Mutations in an antibody Fv modelled against a plant TFIIB cyclin-like domain-containing protein

The target was a transcription factor TFIIB cyclin-like domain-containing protein from Mesangiospermae, possibly a single domain of it.

Target sequence (residues given without a prefix): MFVWNKSITPCRRSTISVAAAVIYIISQLSDERKLLKDISLATGVAEGTIRNSYKYLYPYVSRLIPSWYAKEEDLKNLSSP

Starting Fv (heavy chain H: and light chain L:, each numbered sequentially): VH: EVQLQQSGPELVQPGASVKISCKTSGYAIVDLAIHWVKQSHGKSLEWIGGILSVIGATSYKQSFKDKATLTVDKSSSTAYMELNSLTSEDSAVYYCATPQGGYWGQGTLVTVSA VL: DILLTQSPAILSVSPGERVSFSCRASQSVRKRLHWFQQRINGSPRLLIEYASQSVSGIPSRFSGSGSGTDFTLTINSVESEDIADYYCQQDYSKPTTFGSGTKLEIK

Predicted starting complex, target first:
């Protein structure tokens, strides 16, 4: 069971697949957006697995991403899962 | 369980530098982001900055931009804060913490004296 | 920077009493206001996040309310272990900031 933060519901996803999905979120919020396939190649995690973890994390992005990295209004620019 | 274990207290001379470590353990996402907080003299807490360990991105409160340097060693799950050019105003307890403060280190006392 | 003003500086109450801590922000932080407890010689401990959401492992006697600029932390029946300093923190705007704190004393 993966536990991210006291305030996030524990999940059964692997640490590497969750990390890859976080990198994907961070990439979308940066000046250098990466395609899902680029993240998949860099991490070794299948695109489908990243997409599934992304769907799980998406409701919690405001808790996952520090406000100093991206403002809440910028989080609305994330791709729909 | 998630734990943040900080390095021990430091007694240093003015003008010196100190490097505080914060080792994380457990299954939490502490490897993704670490915040650093200063608490002077049992007073209120002051955010220094944070680091996203996955990409090494840092952000600093403006007043700490030339004072603190945040780094991370992902292979050891250890975050570091280096404070340079120490003065008596830097004497404080320093904490590492996860985003939103769900987990905190035990604190590291830094005392700057001649 | 968003200033968080906590009042009063000291609350002195008897065991079993209800107590409320006030935190006021200089501009709206919406619901991004969090409450911490710090016992003497201890690290801060998250009590309430996002103004009113409970945190795992925190006694149910702790609750929070408010949004925008005015926020309240409440202990519905104070226990002796609640002797501590209490801080609010906003993470709506960089830099993230903390209130000046309210000390809770038990008579």
């Amino acid at each position: 069971m993966f536990v991210w933060n006291k305030s996030i519901t524990p999940c059964r996803r692997s640490t590497i697949s969750v990390a890859a999905a976080v990198i994907y979120i961070i990439s979308q919020l940066s000046d250098e957006r990466k395609l899902l396939k680029d993240i998949s190649l860099a991490t070794g995690v299948a695109e489908g697995t990243i997409r599934n973890s992304y769907k799980y994390l998406y409701p919690y992005v405001s808790r996952l991403i520090p406000s100093w990295y991206a403002k809440e209004e910028d989080l609305k620019n994330l791709s729909s899962p | 369980e998630v734990q943040l274990q900080q390095s021990g207290p430091e007694l240093v001379q003015p003008g010196a530098s100190v490097k505080i470590s914060c080792k994380t353990s457990g299954y939490a996402i502490v490897d993704l982001a670490i915040h650093w907080v200063k608490q002077s003299h049992g007073k209120s807490l002051e955010w220094i900055g944070g680091i996203l360990s996955v990409i090494g991105a840092t952000s600093y409160k403006q007043s700490f931009k030339d004072k603190a340097t945040l780094t991370v060693d992902k292979s050891s799950s250890t975050a570091y804060m280096e404070l340079n050019s120490l003065t008596s105003e830097d004497s404080a307890v320093y904490y590492c913490a996860t985003p939103q403060g769900g987990y905190w280190g035990q604190g590291t006392l830094v005392t700057v004296s001649a | 920077d968003i200033l968080l003003t906590q009042s009063p500086a000291i609350l002195s109450v008897s065991p079993g009493e209800r107590v409320s801590f006030s935190c006021r922000a200089s501009q709206s932080v919406r619901k991004r206001l969090h409450w911490f407890q710090q016992r003497i010689n201890g690290s801060p401990r998250l009590l309430i996040e996002y103004a009113s959401q409970s945190v795992s492992g925190i006694p149910s006697r702790f609750s929070g309310s408010g949004s925008g600029t005015d926020f309240t932390l409440t202990i519905n029946s104070v226990e002796s272990e609640d002797i501590a300093d209490y801080y609010c923190q906003q993470d709506y705007s960089k830099p993230t900031t903390f209130g000046s704190g309210t000390k809770l004393e038990i008579k």

All structures and changes in binding reported here were computed, not measured.

Round 1 combined H:A33->G in CDR-H1, H:G102->N in CDR-H3 and L:E49->F in the framework. H:A33 had grazed P66, H:G102 had grazed K6, and L:E49 had hydrogen-bonded to S7. The variant was predicted to bind more loosely than the starting design, which remained the working design. H:N102 reached I8, but H:G33 had no stable contact and L:F49 only brushed S7 and R63. The pose shifted, bringing H:P99 onto P66 while parting H:I29 from F2 and W4, and H:Q100 from R63. Phenylalanine cannot replace glutamate's hydrogen bond, which may have contributed.

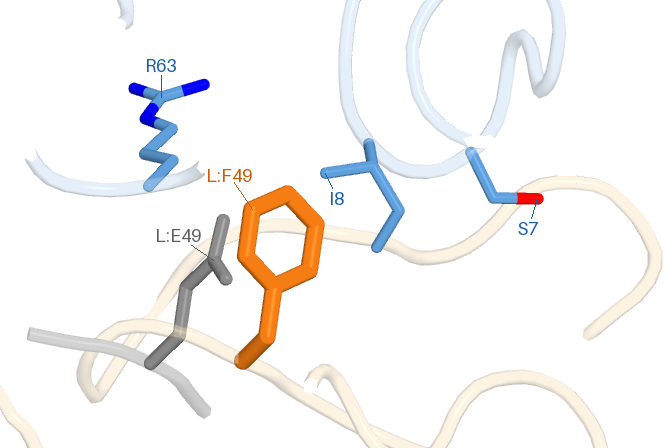
L:E49->F beside S7, I8 and R63, with the old side chain in gray, the new one in orange and target residues in blue. Only one of the repeated predictions is pictured each time, with dashes for its possible hydrogen bonds; the text counts only contacts that most of the models share.

Round 2 made H:G50->Q and H:I55->W in CDR-H2, with H:Q100->H. H:G50 had lightly touched W68, H:I55 had rested against I26 and Y69, and H:Q100 had lain against R63. Predicted affinity came out far behind that of the working design, and the mutations were dropped. The complex could not be modelled reliably. Crowding by the larger side chains near W68 or I26 was one possible cause.

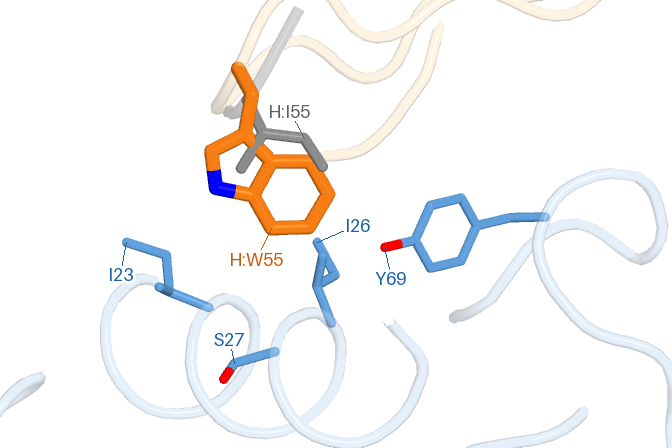
H:I55->W laid onto the earlier design's pose, near I23, I26 and Y69.

Round 3 introduced H:I51->Y, H:Q100->M and L:V55->S. The original residues had, respectively, skimmed W68, lain against R63 and contacted K6. Computed affinity turned out lower, so the working design stood. H:Y51 still only skimmed W68, H:M100 made marginal contact with R63, and L:S55 lost K6. H:I29 also left F2, and H:L32 left W4. Packing thus thinned with nothing to compensate, which probably explained the decline.

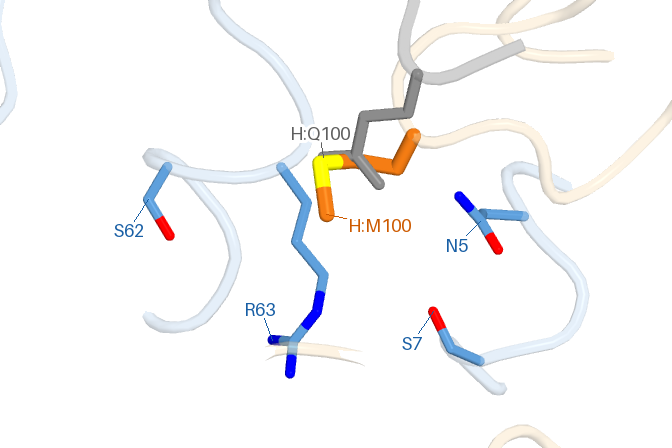
H:Q100->M shown with N5, S7, S62 and R63.

Round 4 paired H:A33->G and H:I51->V with L:R32->E in CDR-L1. The heavy-chain residues had grazed P66 and W68, respectively, while L:R32 had formed a salt bridge with E72 and a hydrogen bond to the S62 backbone. The set produced far weaker predicted binding and was discarded. No dependable structure emerged. Placing a carboxylate opposite E72 could have turned attraction into repulsion, although that mutation was not tested alone.

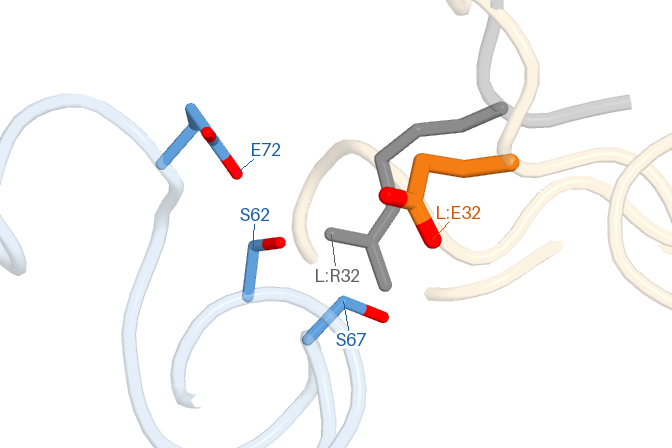
L:R32->E shown with S62, S67 and E72.

Round 5 comprised H:Q100->L, L:V55->L and L:T96->D. H:Q100 had contacted R63 and L:V55 had contacted K6, whereas L:T96 had no persistent partner. Grafting these onto the working design left its modelled grip about unchanged, and they were not kept. In a shifted pose, H:L100 lay against both W4 and R63, L:L55 brushed N5 and L:D96 brushed S67. The H:I29 contact with F2 and the L:E49 hydrogen bond to S7 disappeared, so gains and losses may have cancelled.

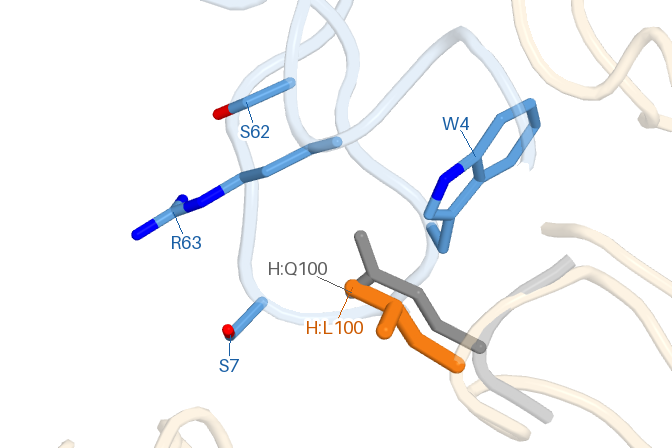
H:Q100->L shown with W4, S7, S62 and R63.

Round 6 made H:A28->F and H:D31->I in CDR-H1, where neither original residue had engaged the target consistently. The pair pushed predicted binding upward, and the variant became the working design. H:F28 settled against T15, and H:I31 against F2, W4, A19 and V22. In exchange, H:I29 gave up F2 and W4, and H:L32 gave up V22. This largely nonpolar surface probably suited the new hydrophobic side chains better than a small alanine and a charged aspartate, though their separate contributions were unknown.

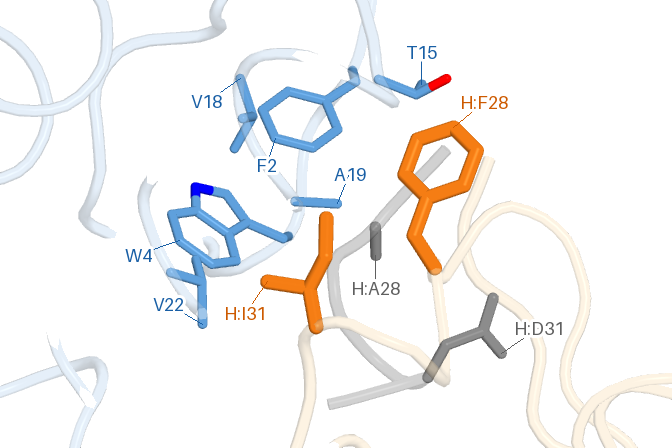
H:A28->F and H:D31->I near F2, W4, T15, A19 and V22, with the old binder laid onto the new pose.

Round 7 changed CDR-H2 through H:G50->L, H:V54->I and H:S59->Y. H:G50 had grazed W68, H:S59 had sat against it, and H:V54 had contacted I23 and I26. The variant was predicted to bind far more loosely and was set aside. Its placement on the target was too uncertain for contacts to be read. Enlarging two small residues beside W68 may have left that ring too little room.

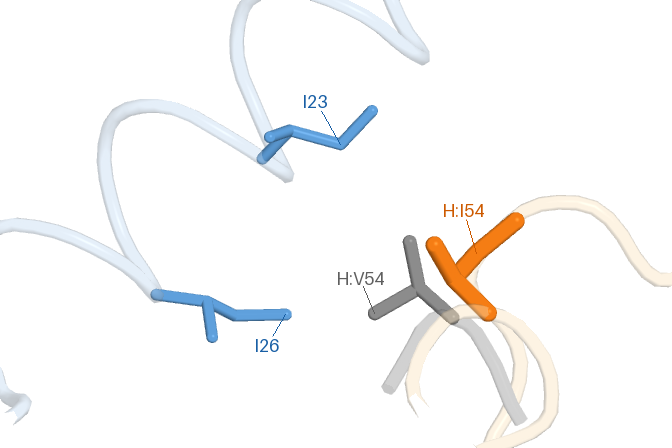
H:V54->I laid onto the earlier design's pose, beside I23 and I26.

Round 8 combined H:L32->Y, H:V54->I and H:A57->K. H:L32 had rested on W4, H:V54 had contacted I23 and I26, and H:A57 had lightly touched W68 and Y69. Predicted affinity came out ahead, and all three mutations entered the working design. H:Y32 retained W4, H:I54 retained I23, and H:K57 lay against Y69. H:I55 lost Y69, H:Y103 lost K6, and L:R32 lost its hydrogen bond to S62. Lysine's long side chain may have covered the Y69 ring better than alanine, but the contacts did not clearly account for the gain.

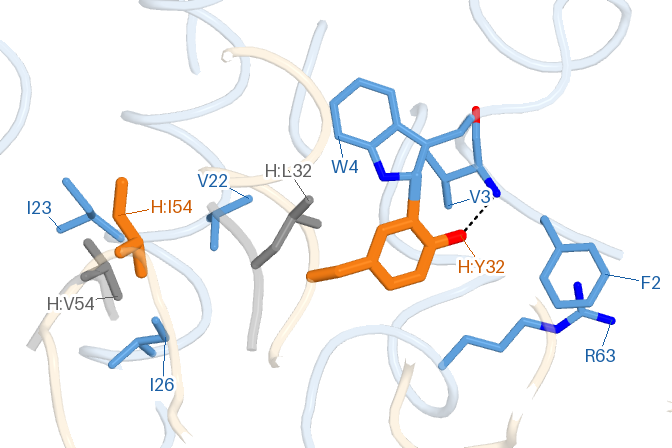
H:V54->I and H:L32->Y shown with W4, V22, I23 and I26.

Round 9 introduced H:Y32->W, H:G50->V and H:I51->L. H:Y32 had contacted W4, and the other two had skimmed W68. Computed affinity turned out far lower, and the working design was retained. The model gave no trustworthy arrangement of the complex. As in rounds 2 and 7, H:G50 had acquired a side chain, suggesting a shortage of space there, although the bulkier tryptophan could also have interfered.

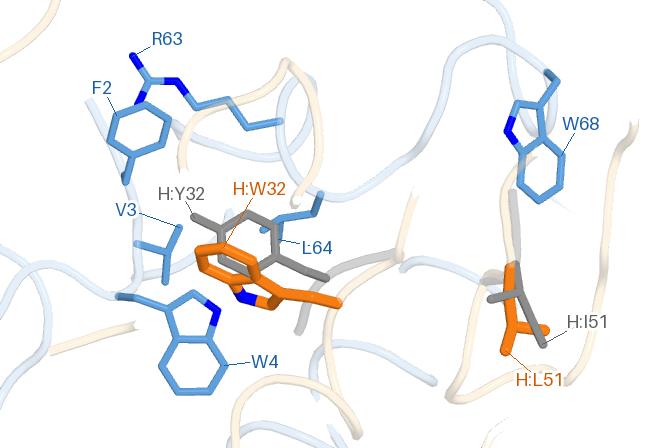
H:Y32->W and H:I51->L laid onto the earlier design's pose, near W4, L64 and W68.

Round 10 paired H:Y27->T with H:L52->F. H:Y27 had spread across W4, T9, T15 and V18, and H:L52 had nestled among I26, P66 and Y69. The pair produced weaker predicted binding and was not adopted. H:F52 added I65 and W68 to the leucine's partners, H:I54 gained A19 and V22, and H:I55 regained Y69. However, H:T27 made only a hydrogen bond to T15, and H:F28 lost a contact with W4. The loss of the tyrosine's broad packing plausibly outweighed the additions in CDR-H2.

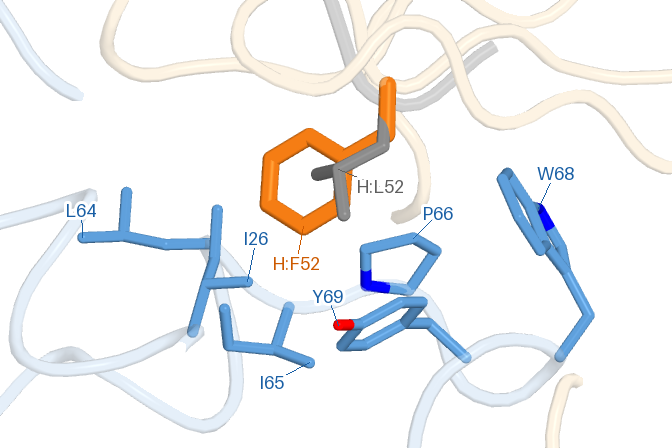
H:L52->F among I26, I65, P66, W68 and Y69.

Round 11 combined H:I29->Q, H:G50->K and H:L52->F. H:I29 by then had no stable contact, H:G50 still grazed W68, and H:L52 met I26, P66 and Y69. These mutations greatly loosened the modelled grip and were dropped. No reliable pose was obtained. Because H:F52 had been accommodated in round 10, the likelier cause was H:K50, which put a long, charged side chain beside W68.

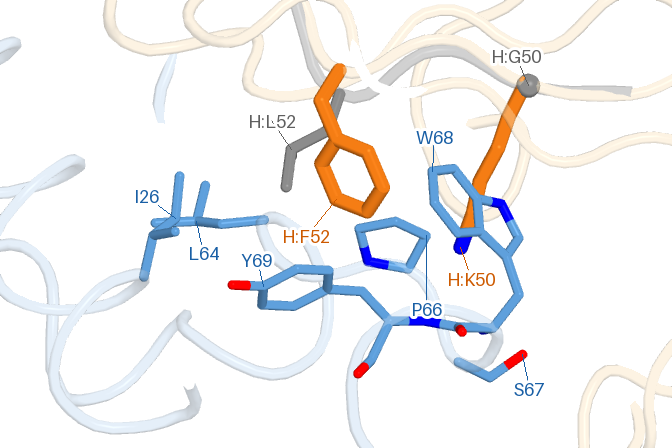
H:L52->F and H:G50->K laid onto the earlier design's pose, near I26, P66, W68 and Y69.

Round 12 made H:K57->F, H:T58->S and H:G102->M. H:K57 had lain against Y69, while H:T58 had brushed W68 and H:G102 had brushed F2. The set moved predicted binding downward, leaving the working design in place. H:F57 contacted W68 and Y69, H:S58 had no lasting partner, and H:M102 grazed W4. As the pose shifted, H:I55 gained Y69 and L:Y50 engaged S62 and R63, but H:F28 and H:Y32 left W4, and H:I31 left V18. The reduced CDR-H1 packing may have cost more than the new contacts returned.

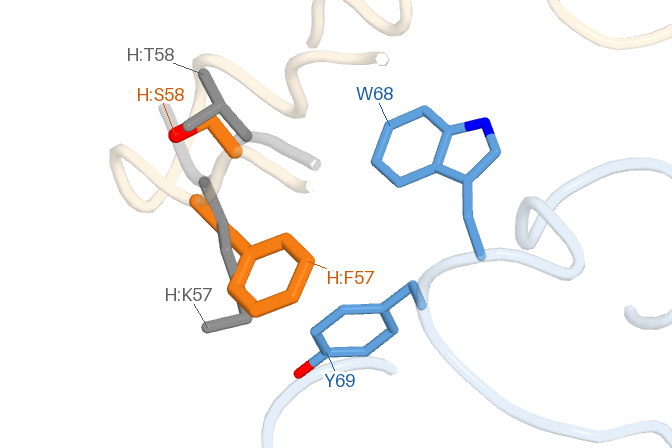
H:K57->F and H:T58->S beside W68 and Y69.

Round 13 comprised H:G26->S, H:L52->M and L:R32->N. H:G26 had skimmed T15, H:L52 had contacted I26, P66 and Y69, and L:R32 had held its salt bridge with E72. The variant was predicted to bind more tightly and became the working design. H:M52 kept the leucine's partners and added W68, while H:S26 and L:N32 only brushed T15 and E72, respectively. The pose shifted, H:I54 gained A19, and L:D91 formed a further hydrogen bond to S67. Flexible methionine may have fitted the hydrophobic cluster better, though it was not tested alone. Neither the salt bridge nor the W4 contacts of H:F28 and H:Y32, which were also lost, appeared essential.

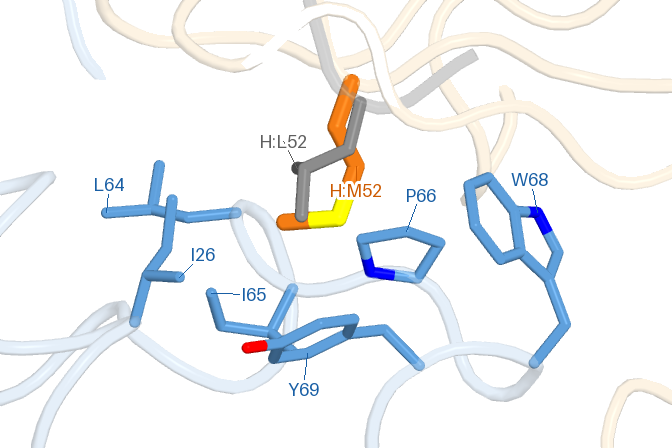
H:L52->M among I26, P66, W68 and Y69.

Round 14 paired H:I54->F with L:R30->N. H:I54 had rested on the helical residues A19, V22 and I23, and L:R30 had lightly touched E73. Predicted affinity came out behind that of the working design, and neither mutation was kept. H:F54 retained A19 and I23 but lost V22, and L:N30 no longer engaged the target. A flat ring may have fitted the helix less well than a branched side chain, and removing a positive charge near E73 may also have mattered.

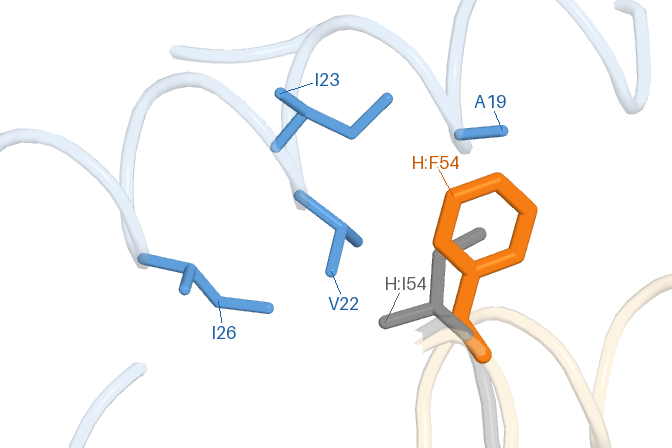
H:I54->F shown with A19, V22, I23 and I26.

Round 15 introduced H:I31->A, L:S56->Y and L:D91->Y. H:I31 had contacted V18 and L64, L:S56 had no regular partner, and L:D91 had hydrogen-bonded to S67 through both backbone and side chain. Computed affinity turned out about the same, so the working design stood. H:A31 only grazed W4, V18, V22 and L64, L:Y56 brushed M1 and F2, and L:Y91 kept just the backbone bond. L:Y50 gained packing and a hydrogen bond with E72, which may have offset those losses.

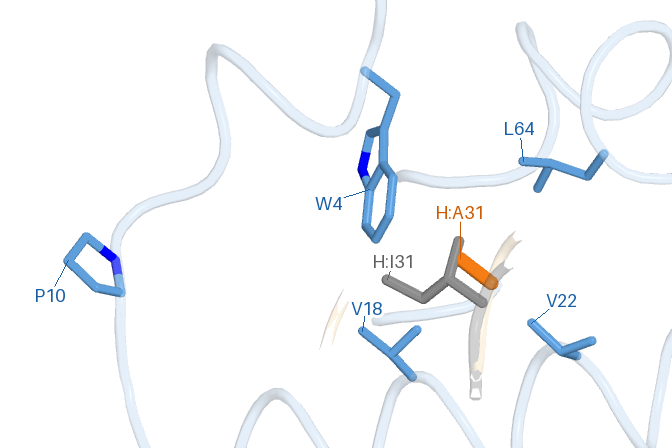
H:I31->A shown with W4, V18, V22 and L64.

The best design was that of round 13, carrying H:G26->S, H:A28->F, H:D31->I, H:L32->Y, H:L52->M, H:V54->I, H:A57->K and L:R32->N. Its interface was modelled with confidence, and its predicted binding was far better than at the start.

Final design: VH: EVQLQQSGPELVQPGASVKISCKTSSYFIVIYAIHWVKQSHGKSLEWIGGIMSIIGKTSYKQSFKDKATLTVDKSSSTAYMELNSLTSEDSAVYYCATPQGGYWGQGTLVTVSA VL: DILLTQSPAILSVSPGERVSFSCRASQSVRKNLHWFQQRINGSPRLLIEYASQSVSGIPSRFSGSGSGTDFTLTINSVESEDIADYYCQQDYSKPTTFGSGTKLEIK

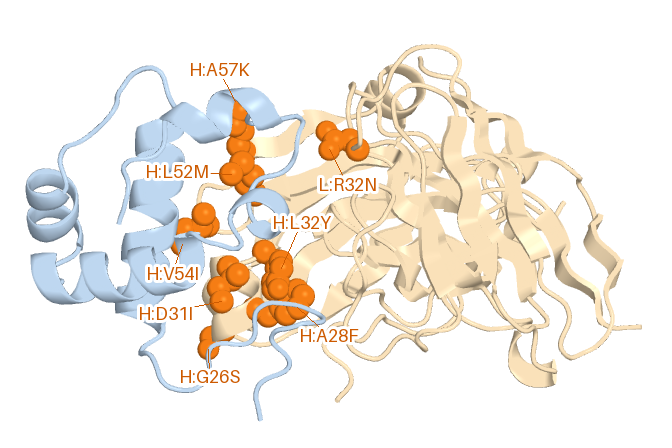
The whole final complex, with the target in pale blue, the binder in pale orange and side chains that differ from the start as orange spheres.

Overall, the predictions favored hydrophobic coverage of the target's helical surface and the adjoining P66 to Y69 loop. In CDR-H1, aromatic H:Y27 covered C11, T15 and V18, H:V30 met T15 and A19, and H:I31 and H:Y32 met L64, although alanine was tolerated at H:31 alongside other mutations. In CDR-H2, aliphatic H:I54 and H:I55 suited the stretch from A19 to I26, flexible H:M52 bridged I26 and the loop, and long H:K57 lay against Y69. H:A33 and H:P99 contacted P66, while H:W47, H:S59 and a hydrogen bond from H:H35 held W68. R63 accepted packing from H:Q100 and a salt bridge from acidic L:E49, and S67 took hydrogen bonds from L:D91.

The predictions most consistently favored keeping glycine at H:50, since every variant that replaced it fared far worse. They also argued against an acidic residue at L:32 facing E72, a small residue at H:27 and an aromatic ring at H:54. Each of these preferences was inferred from mutations made in combination.